A tyrosine, with its broad aromatic ring and polar hydroxyl, stands out among the leucines and serines of a mostly helical site on the C-terminal domain of the RNA polymerase alpha chain from Pedobacter. This domain is the target, and the binder is a nanobody. All structures and binding outcomes described here come from a predictive model, not from measurement.

Target: MEKEDILDIPIEKLGFSSNFRRACDTMNVSTLNDITSVLPEQLINKKGFSYSWLGELSAYLDKKGLLHLLQRP

Starting nanobody: QVQLQESGGGLVQAGGSLRLTCALSERSTRILFLGWFRQPPGKEREFVASLIVVLNYAHYTDSVKGRFTISRDNAENTLYLQMNSLKTEDTAVYYCAAVRIGDDLGDDGIDYWGQGTQVTVSS

Folding the sequences together gives this model.
């Protein structure tokens, strides 16, 4: 599977924790692409956002070599 | 292992300015979050400002917006908090904090704390 393809796979299929998936539902995000396409200010102000959620996301992306996608201009 | 050392605290009159410095003991790698917290007398420690490193974004509590600026110097491995227009309510012990990617988050979500530096704002 290409790295770009993983961005459109539903989050529930990517092996994140139950708490992470519940937070994503609250934040109304369904794929990694939904997250990486949002401005940081908009992301941190979403209901459901937490630094614990961001930590799990960051660890996942780091392992995949995709952490840079969170640092969009 | 990240060690944090704060400096720059002191006594200042209301309306004045201080700059707090946090030296990190080793090169910061894979940092999720760098931030400043404070503990006012007799109160719980509270969030002040963060540099959310993985988002390249600075975030502030409402009471300090427009007065405080967080920044860092990667070459000097140093985090700063510039505090302007200080108020007596800003009196507190200020702590530098860090979270690394992949470390377990504690109950408060912070992996590493500095020792604290006292800021006292007099009227």
């Amino acid at each position: 599977m290409e790295k770009e393809d993983i961005l459109d796979i539903p989050i529930e299929k990517l092996g994140f924790s139950s708490n992470f998936r519940r937070a994503c539902d609250t934040m109304n995000v369904s794929t990694l692409n939904d997250i990486t396409s949002v401005l940081p200010e908009q992301l941190i102000n979403k209901k459901g956002f937490s630094y614990s959620w961001l930590g799990e996301l960051s660890a996942y992306l780091d392992k995949k070599g995709l952490l840079h996608l969170l640092q969009r201009p | 292992q990240v060690q944090l050392q704060e400096s720059g605290g002191g006594l200042v009159q209301a309306g004045g300015s201080l700059r707090l410095t946090c030296a990190l003991s080793e090169r910061s790698t894979r940092i999720l979050f760098l931030g400043w917290f404070r503990q006012p007398p007799g109160k719980e420690r509270e969030f002040v400002a963060s540099l959310i490193v993985v988002l390249n974004y600075a975030h502030y509590t409402d009471s300090v917006k427009g007065r405080f600026t967080i920044s860092r110097d990667n070459a000097e491995n140093t985090l700063y908090l510039q505090m302007n227009s200080l108020k007596t309510e800003d009196t507190a012990v200020y702590y530098c904090a860090a979270v690394r990617i992949g470390d377990d988050l504690g109950d408060d979500g912070i992996d590493y704390w500095g020792q604290g530096t006292q800021v006292t704002v007099s009227s």

Residues are numbered sequentially along each chain, without an antibody numbering scheme. At the start, the target's tyrosine, Tyr51, meets the binder's Phe33 in CDR1 and Ile52 in CDR2. The binder's Val54, Leu55 and Tyr57, also in CDR2, cover a largely nonpolar patch, while CDR3 contributes Ile101 and Leu105. Each step makes substitutions in the binder and is compared with the reference, the most favorable design up to that point.

The first step pairs D104P with D107G, and predicted affinity is essentially unchanged. Neither CDR3 position holds a lasting contact with the target, before or after. Losing both negative charges seems to matter little here, and the starting design remains the reference.

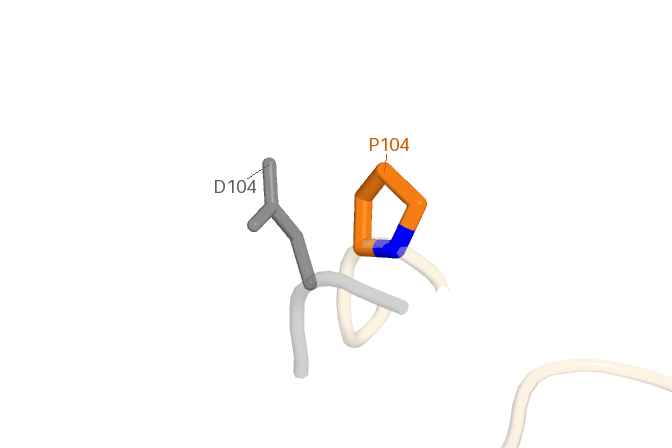
D104P, with no target residue near enough to draw; close-ups show the old side chain in gray, the new one in orange and any target residues in blue. Throughout, dashed lines are the polar contacts of just the one model drawn; the text follows the consensus of the predictions, so the two can differ.

With R30Y and Y57L, predicted affinity is lower. The binder's Arg30 in CDR1 forms a salt bridge with the target's Asp62, which an uncharged tyrosine only grazes. Leu57 keeps the old tyrosine's partners, the target's Pro40, Glu41 and Ile44, but offers a smaller, nonaromatic surface. Either change could be responsible, and neither is kept.

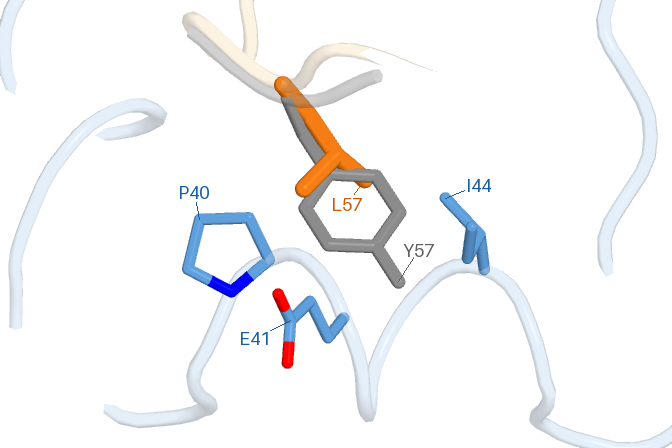
Y57L beside the target's Pro40, Glu41 and Ile44.

Combining V54L, L55W and Y57G in CDR2 gives much lower predicted affinity. In the reference, the binder's Val54 rests against the target's Leu54, Leu67 and Leu70, and its Leu55 against the target's Pro40, Leu43, Leu54 and Leu70. The variant cannot be placed reliably, so its contacts are unknown. Enlarging two neighbors while deleting a ring plausibly spoils the fit.

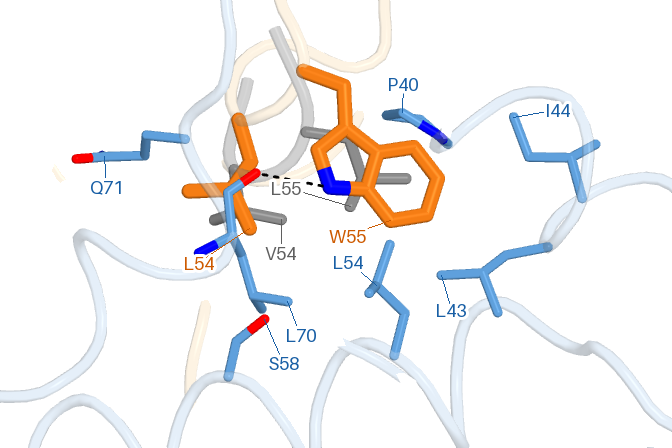
L55W and V54L among target residues including Pro40, Leu43, Leu54 and Leu70.

The next step makes I52L, V53A and L55I, and predicted affinity is again far lower. The binder's Leu52 adds the target's Leu54 to its contact with Tyr51, but Ala53 lacks the backbone hydrogen bond that Val53 makes to the target's Gln71. Ile55 trades the target's Pro40 and Leu43 for Ile44, and the binder's Val54 loses the target's Leu70. Even conservative substitutions appear able to unseat this loop.

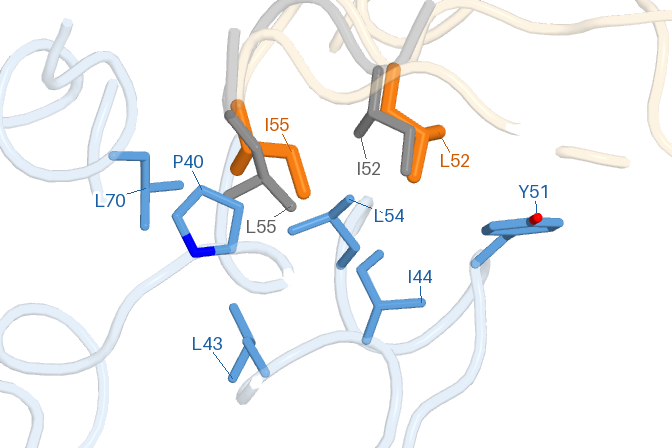
L55I and I52L with the target's Pro40, Leu43, Ile44, Tyr51, Leu54 and Leu70.

I52F together with Y57F yields lower predicted affinity. The binder's Phe52 reaches beyond the target's Tyr51 to Ile44, Phe49 and Leu54, and Phe57 keeps the partners of the tyrosine it replaces. However, the binder's Leu32 loses touch with the target's Gly55. The added bulk may shift the binder, or the missing hydroxyl may matter; a wider reach does not ensure a better fit.

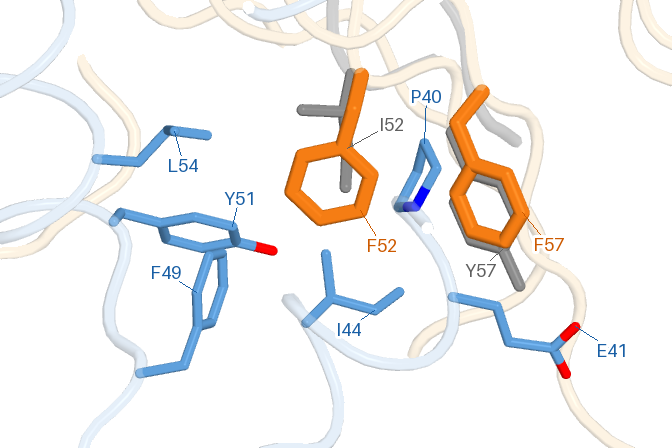
I52F and Y57F near target residues including Pro40, Ile44, Phe49 and Tyr51.

For S50D, L55I and L105M, predicted affinity is lower as well. The binder's Asp50 in CDR2 gains a hydrogen bond to the target's Tyr51, which the serine only brushes. Yet Ile55 retains just Pro40 of the leucine's target partners, and Met105 gives up the contact with the target's Ser52. The lost packing probably outweighs the new bond.

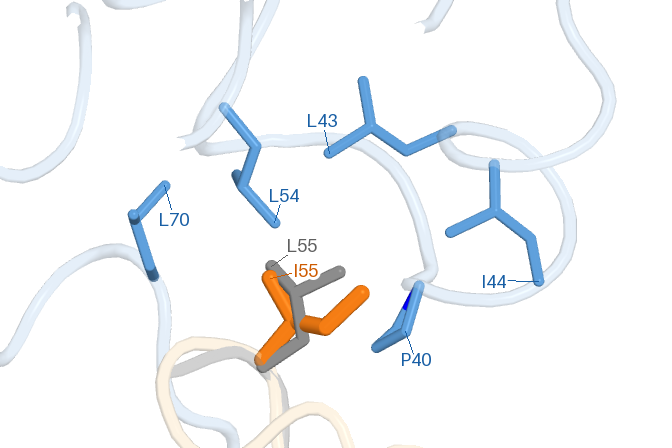
L55I facing the target's Pro40, Leu43, Ile44, Leu54 and Leu70.

When V54I is joined by Y57R, predicted affinity is sharply lower. No dependable arrangement of the complex emerges. Isoleucine adds bulk where valine nestles among the target's leucines, and arginine puts a flexible, charged chain where a ring covers the target's Pro40 and Ile44. The nearby target Glu41 might seem to invite a positive charge, but this pair gives no support to that idea.

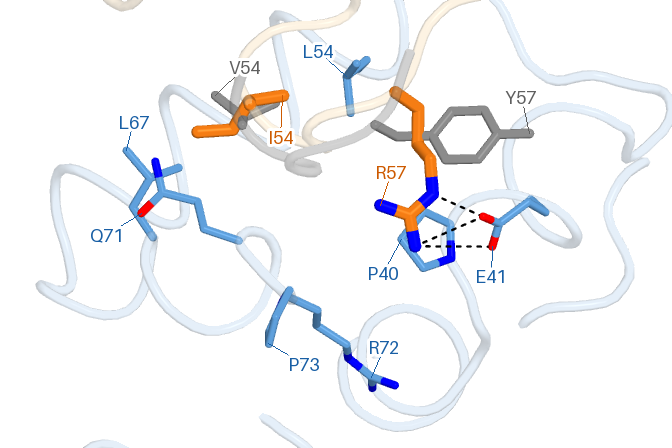
V54I and Y57R with target residues including Pro40, Glu41, Leu54 and Leu67.

F33Y and D108N come next, and predicted affinity is higher. The binder's Tyr33 keeps an aromatic ring against the target's Tyr51. In CDR3, Asn108 lightly touches the target's Ser52, where the aspartate has no lasting partner. These small differences do not clearly explain the gain, though a neutral amide is generally easier to bury than a charge. Both substitutions enter the reference.

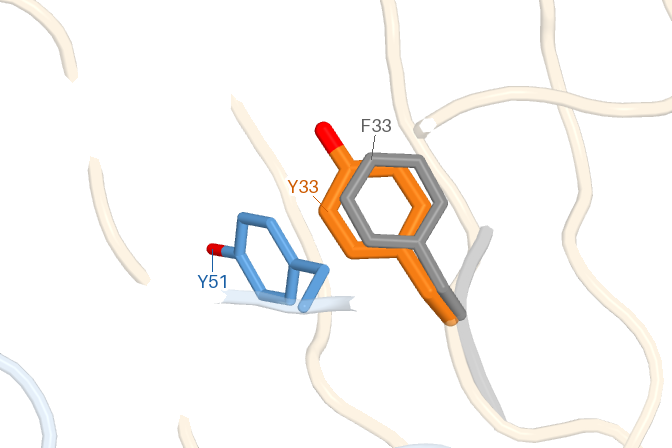
F33Y next to the target's Tyr51.

Introducing L32F, Y33W and L55F leaves predicted affinity far lower. The binder's Leu32 normally lies against the target's Leu54, and Tyr33 against its Tyr51, while Leu55 occupies the nonpolar patch. With all three enlarged, the model finds no trustworthy placement. Crowding is a reasonable guess, although no single position can be blamed.

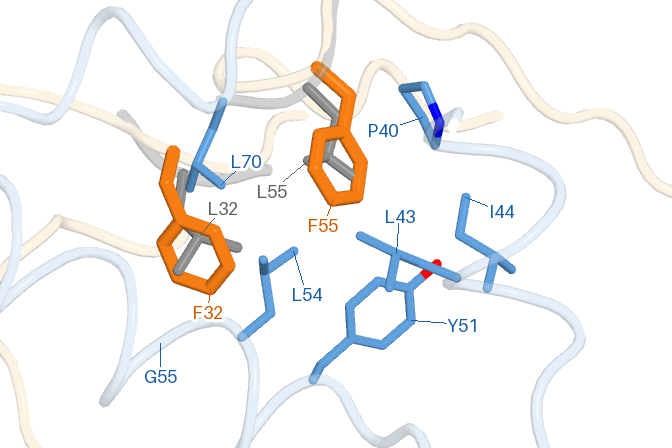
L55F and L32F around target residues including Leu43, Tyr51, Leu54 and Gly55.

With V99I and G109E in CDR3, predicted affinity is higher. Isoleucine, one carbon larger than valine, reaches the target's Tyr51, while Glu109 makes no lasting contact. The binder's Asn108 now also rests against the target's Ser50 and hydrogen bonds to the backbone of Tyr51. The pair seems to settle CDR3 around the tyrosine, and both substitutions are carried forward.

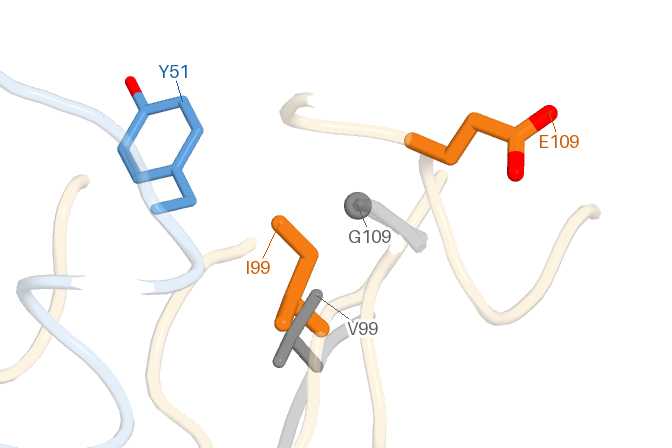
V99I and G109E with the target's Tyr51.

The combination of N56S, Y57W and L105M has lower predicted affinity. In CDR2, Ser56 turns a packing contact with the target's Gln71 into a hydrogen bond, and Trp57 keeps the tyrosine's partners. But Met105 loses the leucine's hold on the target's Tyr51 and Ser52, and the binder's Asn108 loses its recent contacts. Methionine has now come away in both variants carrying it, suggesting that its flexible chain suits this spot poorly.

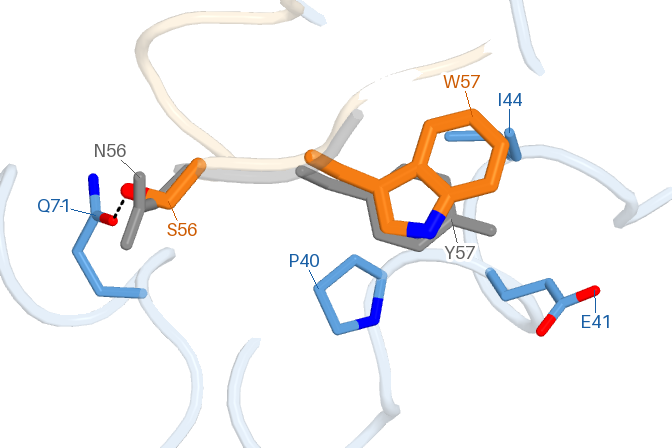
Y57W and N56S beside the target's Pro40, Glu41, Ile44 and Gln71.

After L32M, Y33L and I101H, predicted affinity is much lower. The binder's Met32 touches the target's Leu54 and Gly55, and Leu33 still meets Tyr51, though without a ring. His101 leaves the target's Ser58 and Ala59 for Leu67, and the binder's Leu105 slips off Tyr51. A polar ring may be a poor replacement for isoleucine against those small helix residues, and losing aromatic packing could add to the cost.

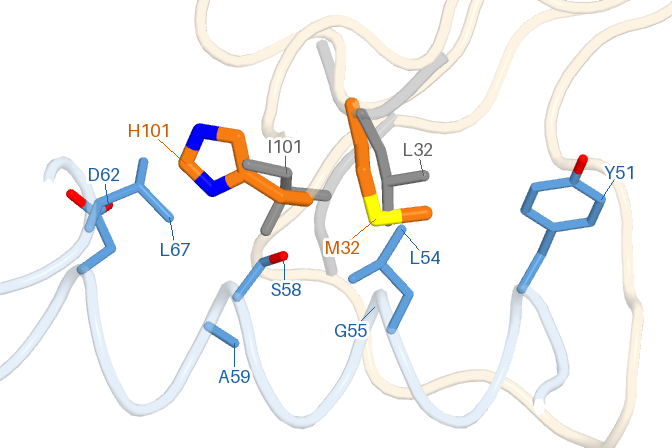
L32M and I101H near target residues including Leu54, Gly55, Ser58, Ala59 and Leu67.

L105V, G106E and D107G change a continuous stretch of CDR3, and predicted affinity is higher. Val105 stays against the target's Ser52 and gains a backbone hydrogen bond to it, while Glu106, like the glycine before it, only skims that serine. Gly107 forms backbone-to-backbone hydrogen bonds with the target's Tyr51 and Ser52, and the binder's Leu32 now reaches Tyr51. Smaller side chains probably let the main chains approach. D107G made no such bonds in the first step, so its effect seems to depend on its surroundings. All three join the reference.

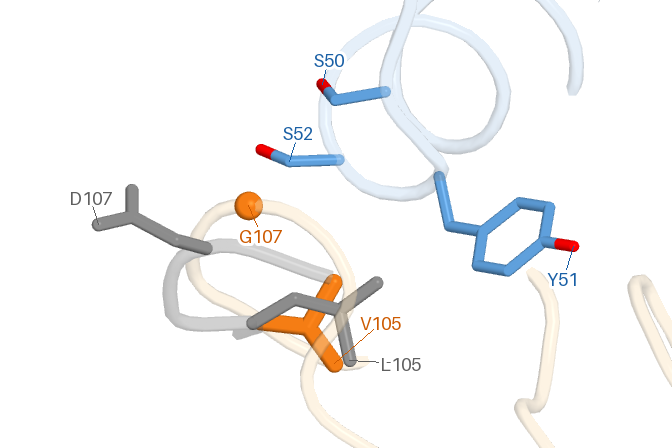
L105V and D107G alongside the target's Ser50, Tyr51 and Ser52.

With I31L, Y33F and V105I, predicted affinity stays about level. The binder's position 31 in CDR1 has no lasting contact either way, and Phe33 still meets the target's Tyr51, hinting that the hydroxyl is dispensable here. Ile105 adds contact with that tyrosine but loses the backbone hydrogen bond to the target's Ser52, perhaps an even trade. The reference is unchanged.

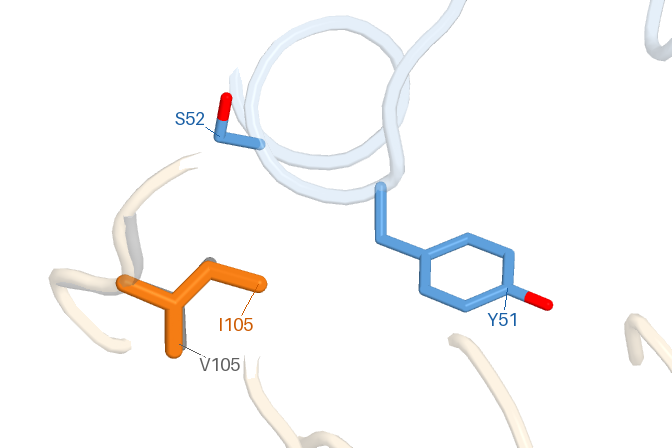
V105I beside the target's Tyr51 and Ser52.

R30G, V54F and L55E together give far lower predicted affinity. The variant's position on the target is too uncertain to read contacts from. The binder's Arg30 only grazes the target's Asp62 in the current reference, so the CDR2 changes are likelier causes: a bulky ring replaces valine, and a charge is aimed at a nonpolar surface.

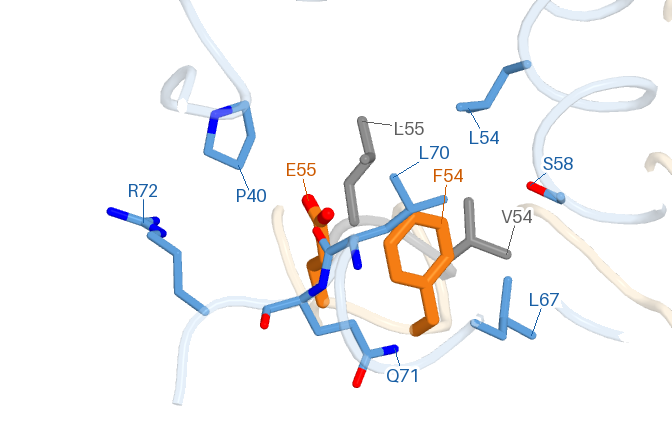
V54F and L55E, overlaid on the earlier design's pose, with target residues including Pro40, Leu54, Leu67 and Leu70.

Pairing V54P with L55V also makes predicted affinity much lower. The binder's Pro54 keeps the target's Leu54 and gains a backbone hydrogen bond with Gln71, but loses Leu67 and Leu70. Val55 reaches only the target's Pro40. In CDR3, Gly107 loses its backbone bonds and Asn108 leaves the target's Ser50, suggesting that an underfilled patch disturbs the seating of the whole binder.

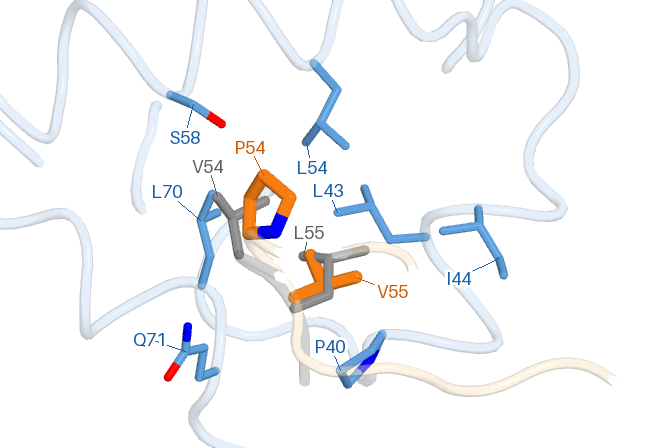
L55V and V54P among target residues including Pro40, Leu43, Leu54, Leu70 and Gln71.

For V54Q with E106N, predicted affinity is far lower. Of the valine's leucine partners on the target, the binder's Gln54 keeps only Leu67, while Asn106 skims the target's Ser52 much as glutamate does. The binder's Leu32 loses the target's Tyr51 and Gly55, and Gly107 loses its bond to Tyr51. A long polar side chain among leucines is the more plausible cause.

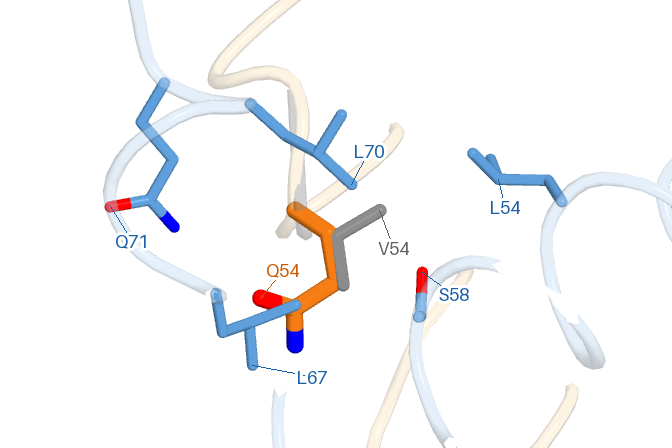
V54Q near the target's Leu54, Ser58, Leu67, Leu70 and Gln71.

Under R30K and S50P, predicted affinity is lower. The binder's Lys30 restores a salt bridge with the target's Asp62, and Pro50, like serine, only brushes the target's Tyr51. That tyrosine gains the binder's Ile110 as a partner but loses Leu32. The contacts do not settle the cause, though proline may strain the backbone at the base of CDR2. Neither substitution is kept.

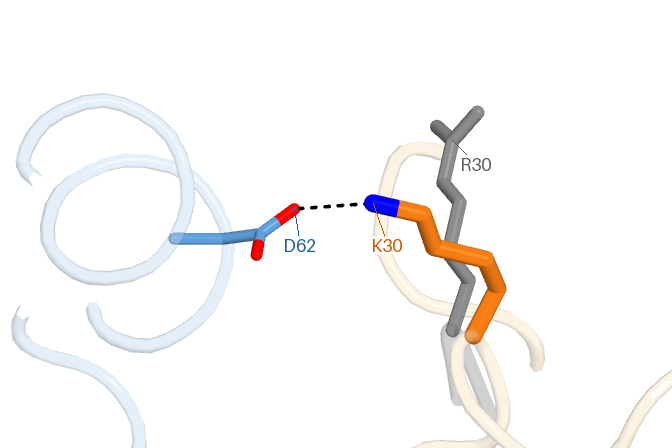
R30K opposite the target's Asp62.

The best design overall carries F33Y, V99I, L105V, G106E, D107G, D108N and G109E. Its predicted affinity is much higher than that of the starting nanobody, and its interface is modelled with confidence.

Final nanobody: QVQLQESGGGLVQAGGSLRLTCALSERSTRILYLGWFRQPPGKEREFVASLIVVLNYAHYTDSVKGRFTISRDNAENTLYLQMNSLKTEDTAVYYCAAIRIGDDVEGNEIDYWGQGTQVTVSS

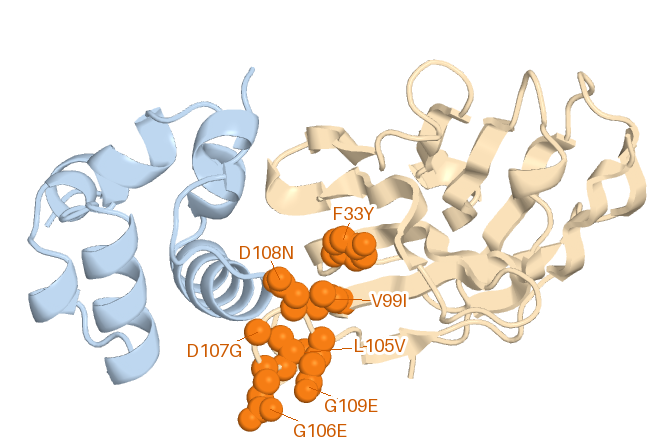
The final complex, with the target in pale blue, the binder in pale orange and side chains that differ from the start as orange spheres.

Since substitutions always came in groups, the preferences at single positions are inferences. On the target's nonpolar patch, the predictions favor CDR2 as it began: a compact Val54 against the target's Leu54, Leu67 and Leu70, Leu55 extending to its Pro40 and Leu43, and Tyr57 over its Pro40, Glu41 and Ile44. Every variant altering one of these has lower predicted affinity. The binder's Val53 supports them with a backbone bond to the target's Gln71, and Ile101 supplies an aliphatic contact with the target's Ser58 and Ala59.

Around the target's Tyr51, the predictions favor a nonpolar surround made of the binder's Leu32, Ile52 and Ile99, with tyrosine or phenylalanine at 33. Along the target's Ser50 to Ser52, they favor a close-lying CDR3, with valine or isoleucine at 105, glycine at 107 and a neutral asparagine at 108, which together allow backbone hydrogen bonds. They disfavor larger, smaller or polar replacements at the binder's positions 54 and 55, methionine at 105, and designs that gain a hydrogen bond or salt bridge while giving up established packing.